The target was a bacterial Ig-like domain-containing protein from Cystobacterineae, and the sequence used may represent just one domain of it. The binding site combined strand surfaces with two exposed stretches of loop, one largely hydrophobic and one rich in charged residues.

Target sequence: MRLTLSLMALTTLLVACGEVEVSLSTDATAYRPGDTVQLELRNEGTREVGYNLCDVRLDRREDAGWSHTPHLGENEACLAIQYSLKAGARAHGSLRLPSELAAGEYRVTHDVDTRETDSEGRAVQEPVSSNPFLIEQ

Starting design, a 75-residue minibinder: GGKEVWFLNLPPEVKEEARRYFEERGYEVRFRESPRISFLLTPKEVARLSPEELKEARRRRFEEADRELEERERQ

The two are predicted to dock like this:
Amino acid sequence: MRLTLSLMALTTLLVACGEVEVSLSTDATAYRPGDTVQLELRNEGTREVGYNLCDVRLDRREDAGWSHTPHLGENEACLAIQYSLKAGARAHGSLRLPSELAAGEYRVTHDVDTRETDSEGRAVQEPVSSNPFLIEQ
Amino acid sequence: GGKEVWFLNLPPEVKEEARRYFEERGYEVRFRESPRISFLLTPKEVARLSPEELKEARRRRFEEADRELEERERQ
């Protein structure tokens, strides 16, 4: 019994999954409407995660927080695939800013797939937001 | 070695199409349910296209996905 408990405790520590720790950054801190933002997603944790940097939100800073700004056209869609990002790895993507985008402070957010599943069989996600950046006319 | 592809939120009949396409090309195909809205085809395409046109549209999306996966492998 004590050996079994020790093995379970050791197994729990070994299987006590590493943390999901991700960061997202842009290649500049200022852009003009229509520019393409280069994104870098880094997996700084110890667990593999899922991602697709086509599927991001563009948010504008407002007084009460951040509000969503559409960036894909009506006929644009992301592929329904997910890529794997191993611990310590980096991924690159891009976001074309709308050509008629209001000036202001913005950020990009991606919901990273933790590769865990909730009680309803759905992916558990972890949001990650980029550094803020300015849109100037 | 083996390579994987993960698909999000596909209908059952589309899952079989994706599995056939990518397994033939050496992929291990995985399917996952996600709260995010991800589409192989847009809802407008699904509503407007004939069954034959949908099959061709899905094929084109699979070819696009294969090219994207190959590009990521080279990087």

On the target, the first stretch ran from Cys78 through Leu79, Ala80, Ile81 and Gln82 into a strand bearing Tyr83. The second ran from Arg115 to Val124, with Asp55, Asp111 and Asp113 adding negative charge to the site. The binder paired its first strand with the first stretch, reached the second with Arg32 and the following loop, and laid its third helix against the target's Leu79, Ile81 and Tyr83.

Every structure and outcome described here was computed, and none was measured. At each step, a script made substitutions in the incumbent, the best design so far, and the variant was compared with it.

## Step 1: Positions 32, 64 and 69

Arg32→Tyr, Glu64→Lys and Leu69→Tyr made a far poorer predicted binder. On the binder's second strand, Arg32 had formed a salt bridge with target Asp113 and hydrogen bonds to Thr117 and the Glu116 backbone. In the third helix, Glu64 and Leu69 had rested on target Leu79 and Tyr83. Tyrosine could not supply arginine's charge, a plausible cost, but the variant could not be placed reliably and the cause stayed uncertain.

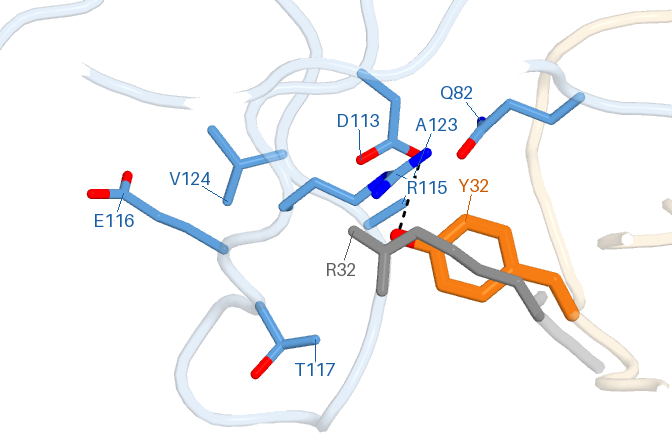
Arg32→Tyr near target Asp113, Arg115 and Thr117, with the old side chain in gray, the new one in orange and target residues in blue. Each close-up shows one of several predicted models, with close polar atoms joined by dashes; the discussion ignores those that don't recur across predictions.

## Step 2: Positions 36 and 65

With Arg36→Gly and Ala65→Phe, predicted binding was essentially unchanged. Glycine gave up the loop arginine's salt bridges to target Asp55 and Asp111, while phenylalanine extended the helix's contact from target Ile81 to Leu79. Binder Phe39 also gained backbone hydrogen bonds to the target. Either the salt bridges mattered little or these gains offset them. The starting design stayed.

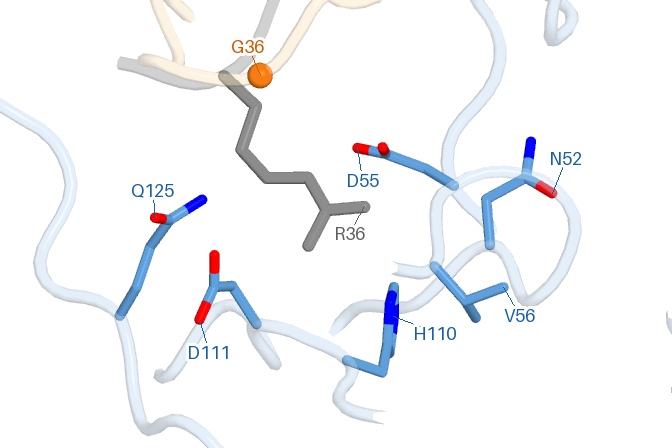
Arg36→Gly beside target Asp55, Asp111 and Gln125.

## Step 3: Positions 5 and 65

Val5→Ile with Ala65→Val gave a comparable predicted binder and was not kept. Ile5, in the first strand, settled against target Ile81, which valine had only grazed, and Val65 reached both Leu79 and Ile81. Binder Glu64 lost its hold on target Leu79, so some of the packing may simply have been redistributed.

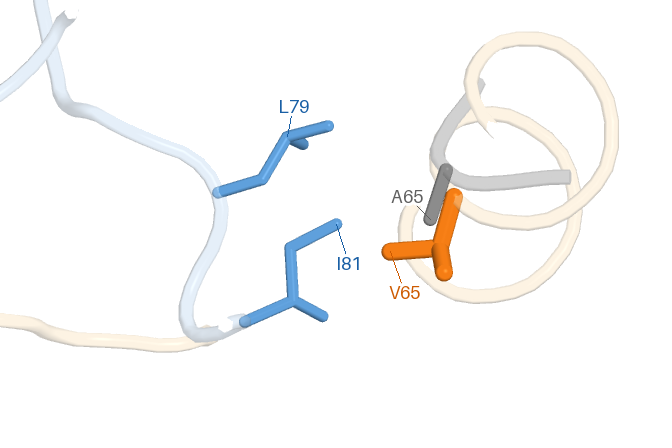
Ala65→Val next to target Leu79 and Ile81.

## Step 4: Positions 8 and 44

The variant carrying Leu8→Phe and Lys44→Glu was a poorer predicted binder. Phe8 kept leucine's backbone hydrogen bond to target Ala80 and its packing against Gln82. In the second helix, the charge reversal at 44 removed a salt bridge to target Glu74. That was the most visible loss, although the bulkier ring could also have contributed.

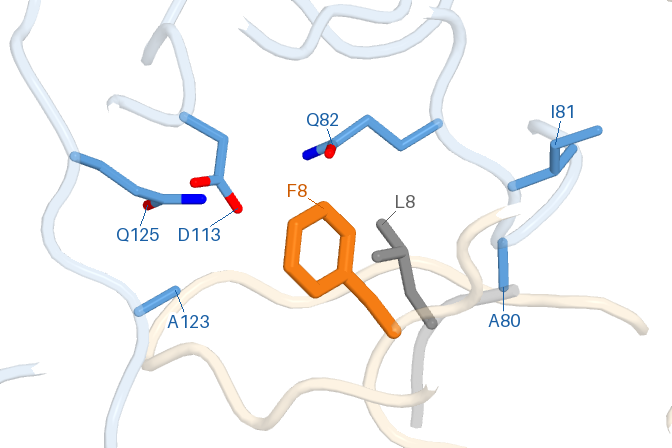
Leu8→Phe among target Ala80, Ile81 and Gln82.

## Step 5: Positions 8 and 39

Leu8→Ile and Phe39→Arg left the design neither a better nor a poorer predicted binder. Isoleucine, close to leucine in size and character, preserved the contacts with target Ala80 and Gln82. Loop residue 39 went from skimming the surface to hydrogen bonding with the backbone of target Gly73 and Cys78. These extra bonds brought no clear benefit, and the incumbent remained.

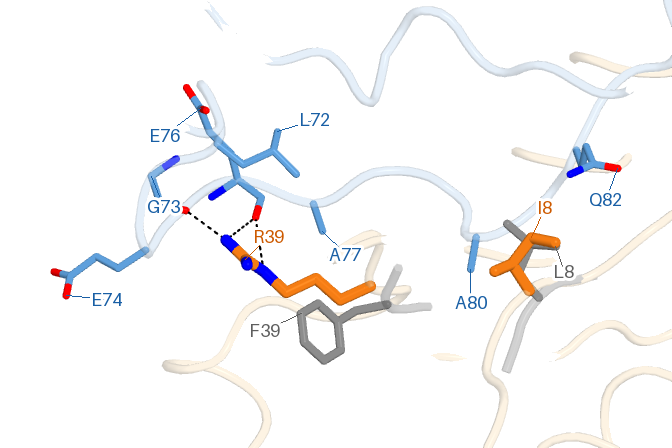
Phe39→Arg and Leu8→Ile with target Gly73, Ala80 and Gln82.

## Step 6: Positions 33 and 38

Glu33→Arg and Ser38→Met produced a better predicted binder. Glu33 had held the target only through a backbone hydrogen bond to Ala123. Arginine kept that bond, added one to the backbone of target Glu120, and lay along Gly121 and Arg122 despite the latter's matching charge.

Further along the binder loop, Ser38 had touched only target Ala80, whereas the longer, nonpolar methionine also covered Asp55 and Cys78. Neighboring Phe39 gained backbone hydrogen bonds to target Cys78 and Ala80. Either substitution could have helped, and both passed into the new incumbent.

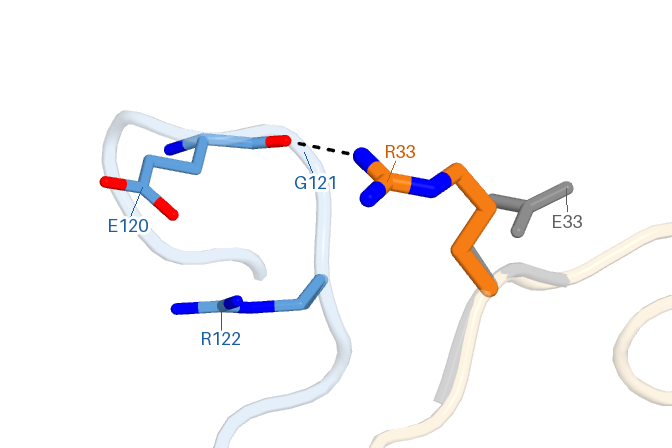
Arg replacing Glu33 beside target Glu120, Gly121 and Arg122.

## Step 7: Positions 8 and 32

A poorer predicted binder came from Leu8→Gln and Arg32→Gly. Gln8 kept the backbone bond to target Ala80 and traded packing against Gln82 for a hydrogen bond. Glycine lost all of Arg32's contacts, including the salt bridge to target Asp113, and binder Arg33 let go of target Glu120. A looser grip on the charged loop seemed a likely contributor.

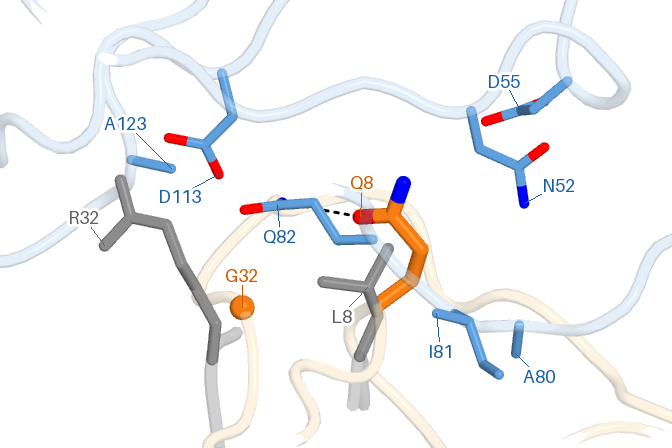
Arg32→Gly and Leu8→Gln with target Ala80, Gln82, Asp113 and Ala123.

## Step 8: Positions 32 and 38

After Arg32→Trp and Met38→Asn, the design was a much poorer predicted binder, with no dependable placement on the target. A rigid, neutral ring had replaced the partner of target Asp113, and a short polar group had replaced the methionine covering Cys78 and Ala80. Either change might have unsettled the interface.

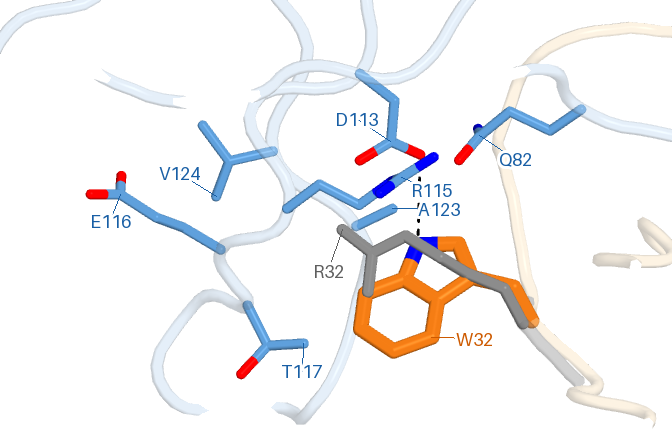
Arg32→Trp near target Asp113, Arg115 and Ala123.

## Step 9: Positions 8, 44 and 65

Leu8→Ala, Lys44→Arg and Ala65→Arg yielded a far poorer predicted binder. Ala8 retained the backbone bond but no longer packed against target Gln82. Arg44 kept the positive charge yet lost the salt bridge to target Glu74. Where Ala65 had made little contact, arginine reached target Ile81, Tyr83 and the Gln82 backbone, but brought a charge onto a largely nonpolar patch. Any of the three could have been costly.

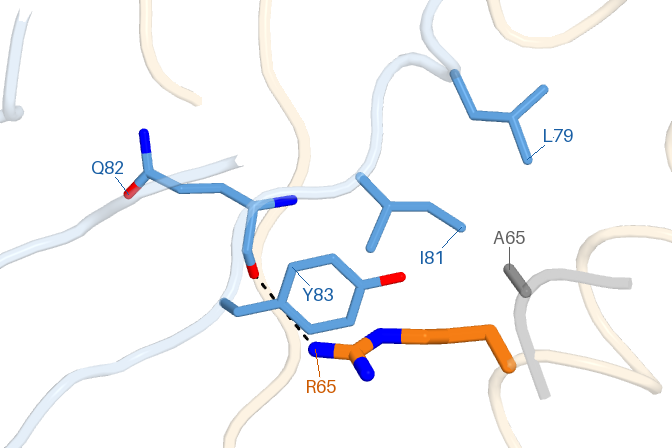
Ala65→Arg against target Leu79, Ile81, Gln82 and Tyr83.

## Step 10: Positions 38 and 69

Met38→Glu together with Leu69→Pro also made a much poorer predicted binder. Glu38 gave up target Cys78 and Ala80 and put a negative charge beside Asp55. Pro69 lost leucine's packing on target Ile81 and Tyr83, and binder Arg72 lost its hydrogen bond to target Tyr51. Charge repulsion and proline's tendency to disrupt helices were both reasonable explanations.

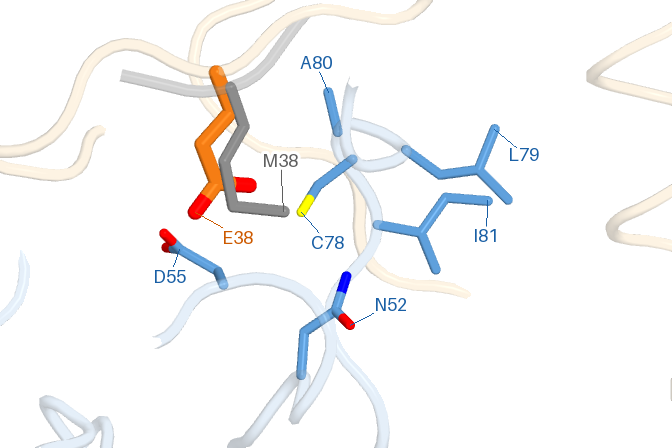
Met38→Glu near target Asp55, Cys78 and Ala80.

## Step 11: Positions 8 and 32

The pair Leu8→Asn and Arg32→Lys was a far poorer predicted binder. Lysine preserved the salt bridge to target Asp113 but not the hydrogen bonds to Glu116 and Thr117, which arginine's broader tip had supplied. Asn8 hydrogen bonded to target Gln82 instead of packing on it, and binder Trp6 lost its packing on target Gln82 and Arg115. Keeping the charge at 32 was not enough in this combination.

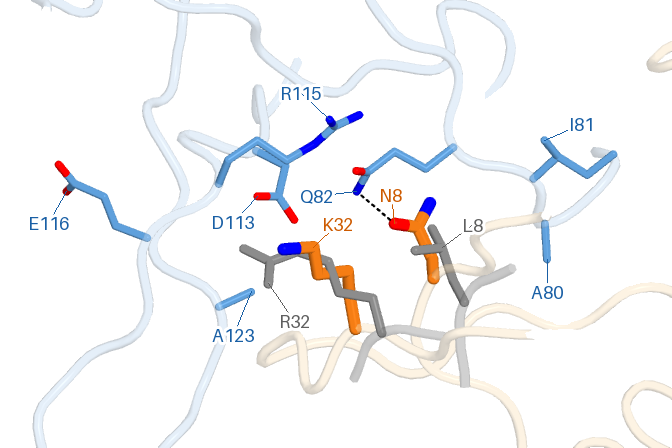
Arg32→Lys and Leu8→Asn with target Gln82, Asp113, Arg115 and Glu116.

## Step 12: Positions 7, 8 and 40

Phe7→Gln, Leu8→Asn and Leu40→Val resulted in a much poorer predicted binder whose position on the target was uncertain. Phe7 and Leu40 had only brushed the target around Ala80, while Leu8 had bonded to its backbone and packed on Gln82. Making adjacent strand residues polar may have weakened the strand pairing or the binder's own fold.

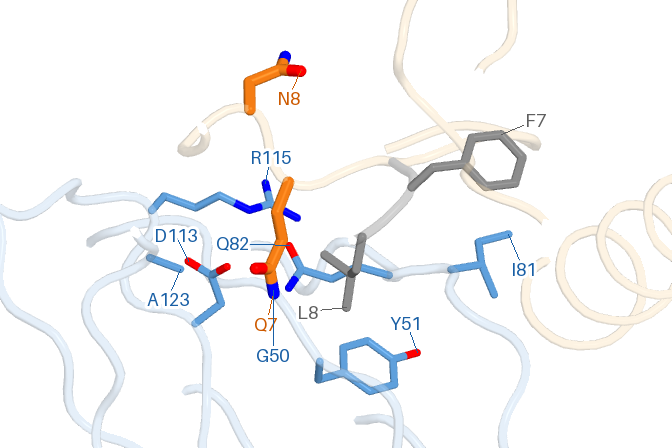
Leu8→Asn and Phe7→Gln, laid onto the earlier design's pose, near target Ile81 and Gln82.

## Step 13: Positions 65 and 72

Ala65→Val and Arg72→His gave a better predicted binder, and both were carried forward. Valine turned alanine's glancing contact into packing against target Leu79 and Ile81. Histidine kept arginine's hydrogen bond to target Tyr51 and its contact with Tyr83, using a compact ring that may have suited these aromatic neighbors. Binder Leu8 and Glu68 gained packing as well, though Phe39 lost its backbone bonds to the target.

Val65 had brought no net gain in step 3, which hinted at a role for histidine. The surrounding sequence differed there, however, so the credit could not be assigned.

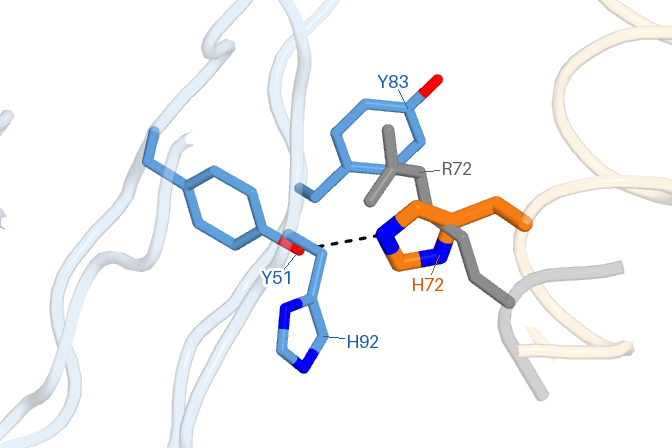
Arg72→His beside target Tyr51, Tyr83 and His92.

## Step 14: Positions 8 and 72

With Leu8→Phe and His72→Met, the variant was a far poorer predicted binder. Met72 still touched target Tyr83 but lost the hydrogen bond to Tyr51 that both arginine and histidine had made. Phe8 reproduced leucine's contacts, while binder Trp6 lost a hydrogen bond to target Ser84. The missing bonds offered one explanation, but phenylalanine at 8 had now accompanied another decline.

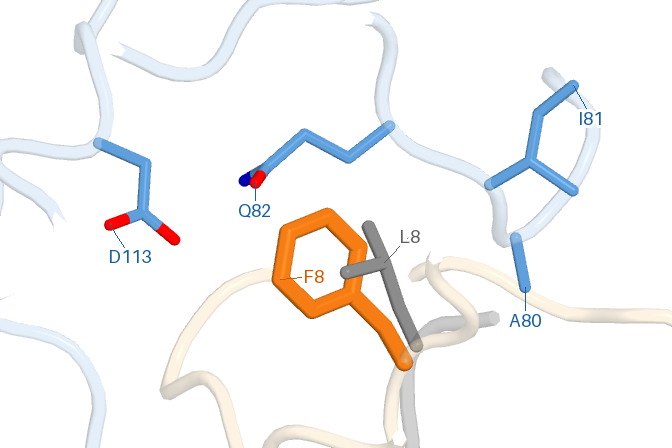
Leu8→Phe alongside target Ala80, Ile81, Gln82 and Asp113.

## Step 15: Positions 4 and 8

Glu4→Lys and Leu8→Arg made for a much poorer predicted binder. Lys4 removed a like-charge pairing with target Glu48 but found no stable partner. Arg8 gained a salt bridge to target Asp55 while giving up packing on Ala80 and Ile81, and binder Pro35 lost contact with target Ala123 and Gln125. The lost packing may have outweighed the more attractive charges.

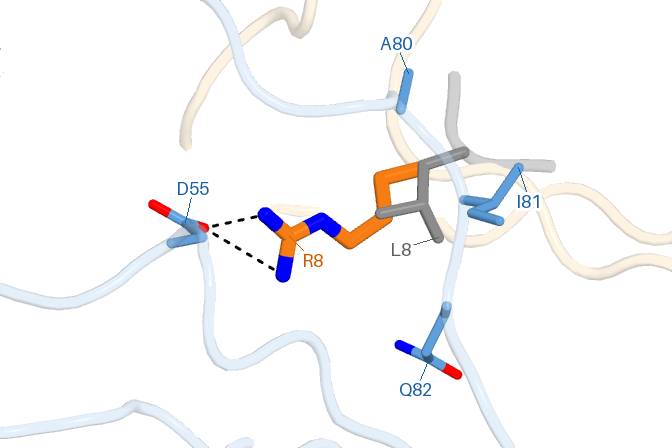
Leu8→Arg with target Asp55, Ala80, Ile81 and Gln82.

## Step 16: Positions 34, 39 and 58

Ser34→Ile, Phe39→Asn and Arg58→Tyr delivered a better predicted binder, and all three joined the incumbent. Loop residues 34 and 39 only grazed the target before and after, near Ala123 and Ala80 respectively, and helix residue 58 made no lasting contact. Binder Glu64 regained target Leu79, but other contacts disappeared. The interface did not explain the gain, which might have come from the binder's own conformation.

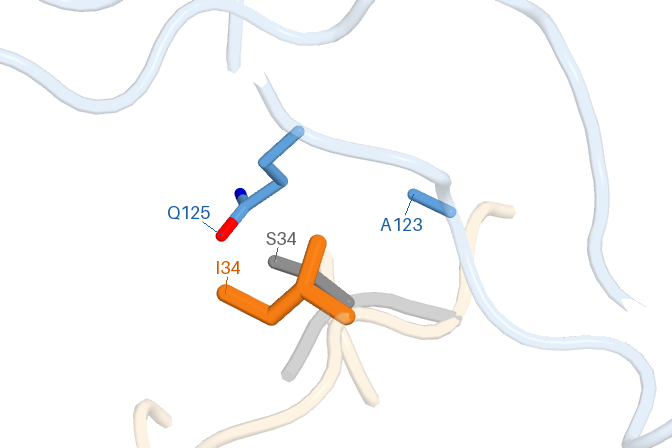
Ser34→Ile near target Ala123 and Gln125.

## Step 17: Positions 6 and 64

Trp6→Tyr and Glu64→Tyr led to a poorer predicted binder. Tyr6 maintained the strand's backbone bond to target Gln82 and its packing on Gln82 and Arg115, but hydrogen bonded to Arg115 instead of Ser84. Tyr64 lost glutamate's contact with target Leu79. The smaller ring at 6, the lost helix contact, or both could have been responsible.

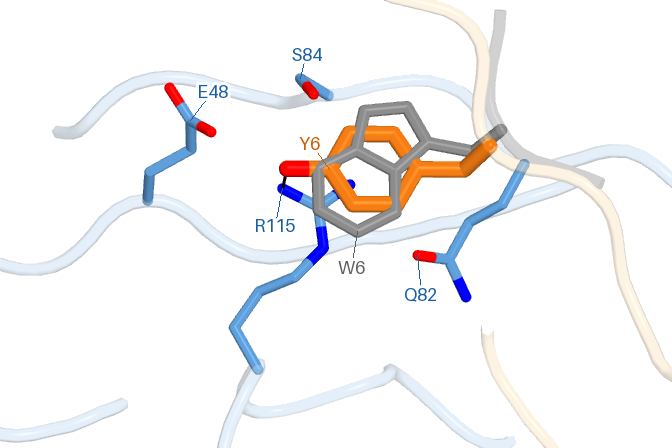
Trp6→Tyr among target Glu48, Gln82, Ser84 and Arg115.

## What the predictions favored

The best design overall came from step 16. It was a far better predicted binder than the start, with a confidently modelled interface, and carried Glu33→Arg, Ser34→Ile, Ser38→Met, Phe39→Asn, Arg58→Tyr, Ala65→Val and Arg72→His.

Final design: GGKEVWFLNLPPEVKEEARRYFEERGYEVRFRRIPRIMNLLTPKEVARLSPEELKEAYRRRFEEVDRELEEHERQ

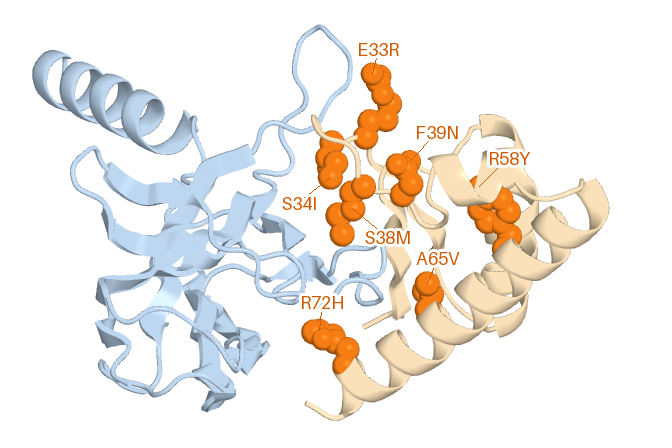
The final complex, with the target in pale blue, the binder in pale orange and side chains that differ from the start as orange spheres.

Because substitutions always came in groups, the preferences at individual positions remained inferences. The predictions favored a binder strand paired with the backbone of target Ala80 and Gln82, with tryptophan at 6 and a medium-sized aliphatic residue at 8. Leucine or isoleucine served there, whereas small, polar, charged and aromatic replacements appeared only in poorer predicted binders.

At the target's charged loop, they favored Arg32, which combined a salt bridge to target Asp113 with hydrogen bonds, and Arg33, which reached the backbone of target Glu120. Binder position 38 suited a long nonpolar side chain over target Cys78 and Ala80. Along the helix, they favored valine at 65 and leucine at 69 against target Leu79, Ile81 and Tyr83, and a side chain at 72, such as histidine, able to hydrogen bond to target Tyr51.

The predictions argued against replacing Arg32, placing an acid at 38 beside target Asp55, putting proline at 69, or trading nonpolar packing at 8 for polar contacts.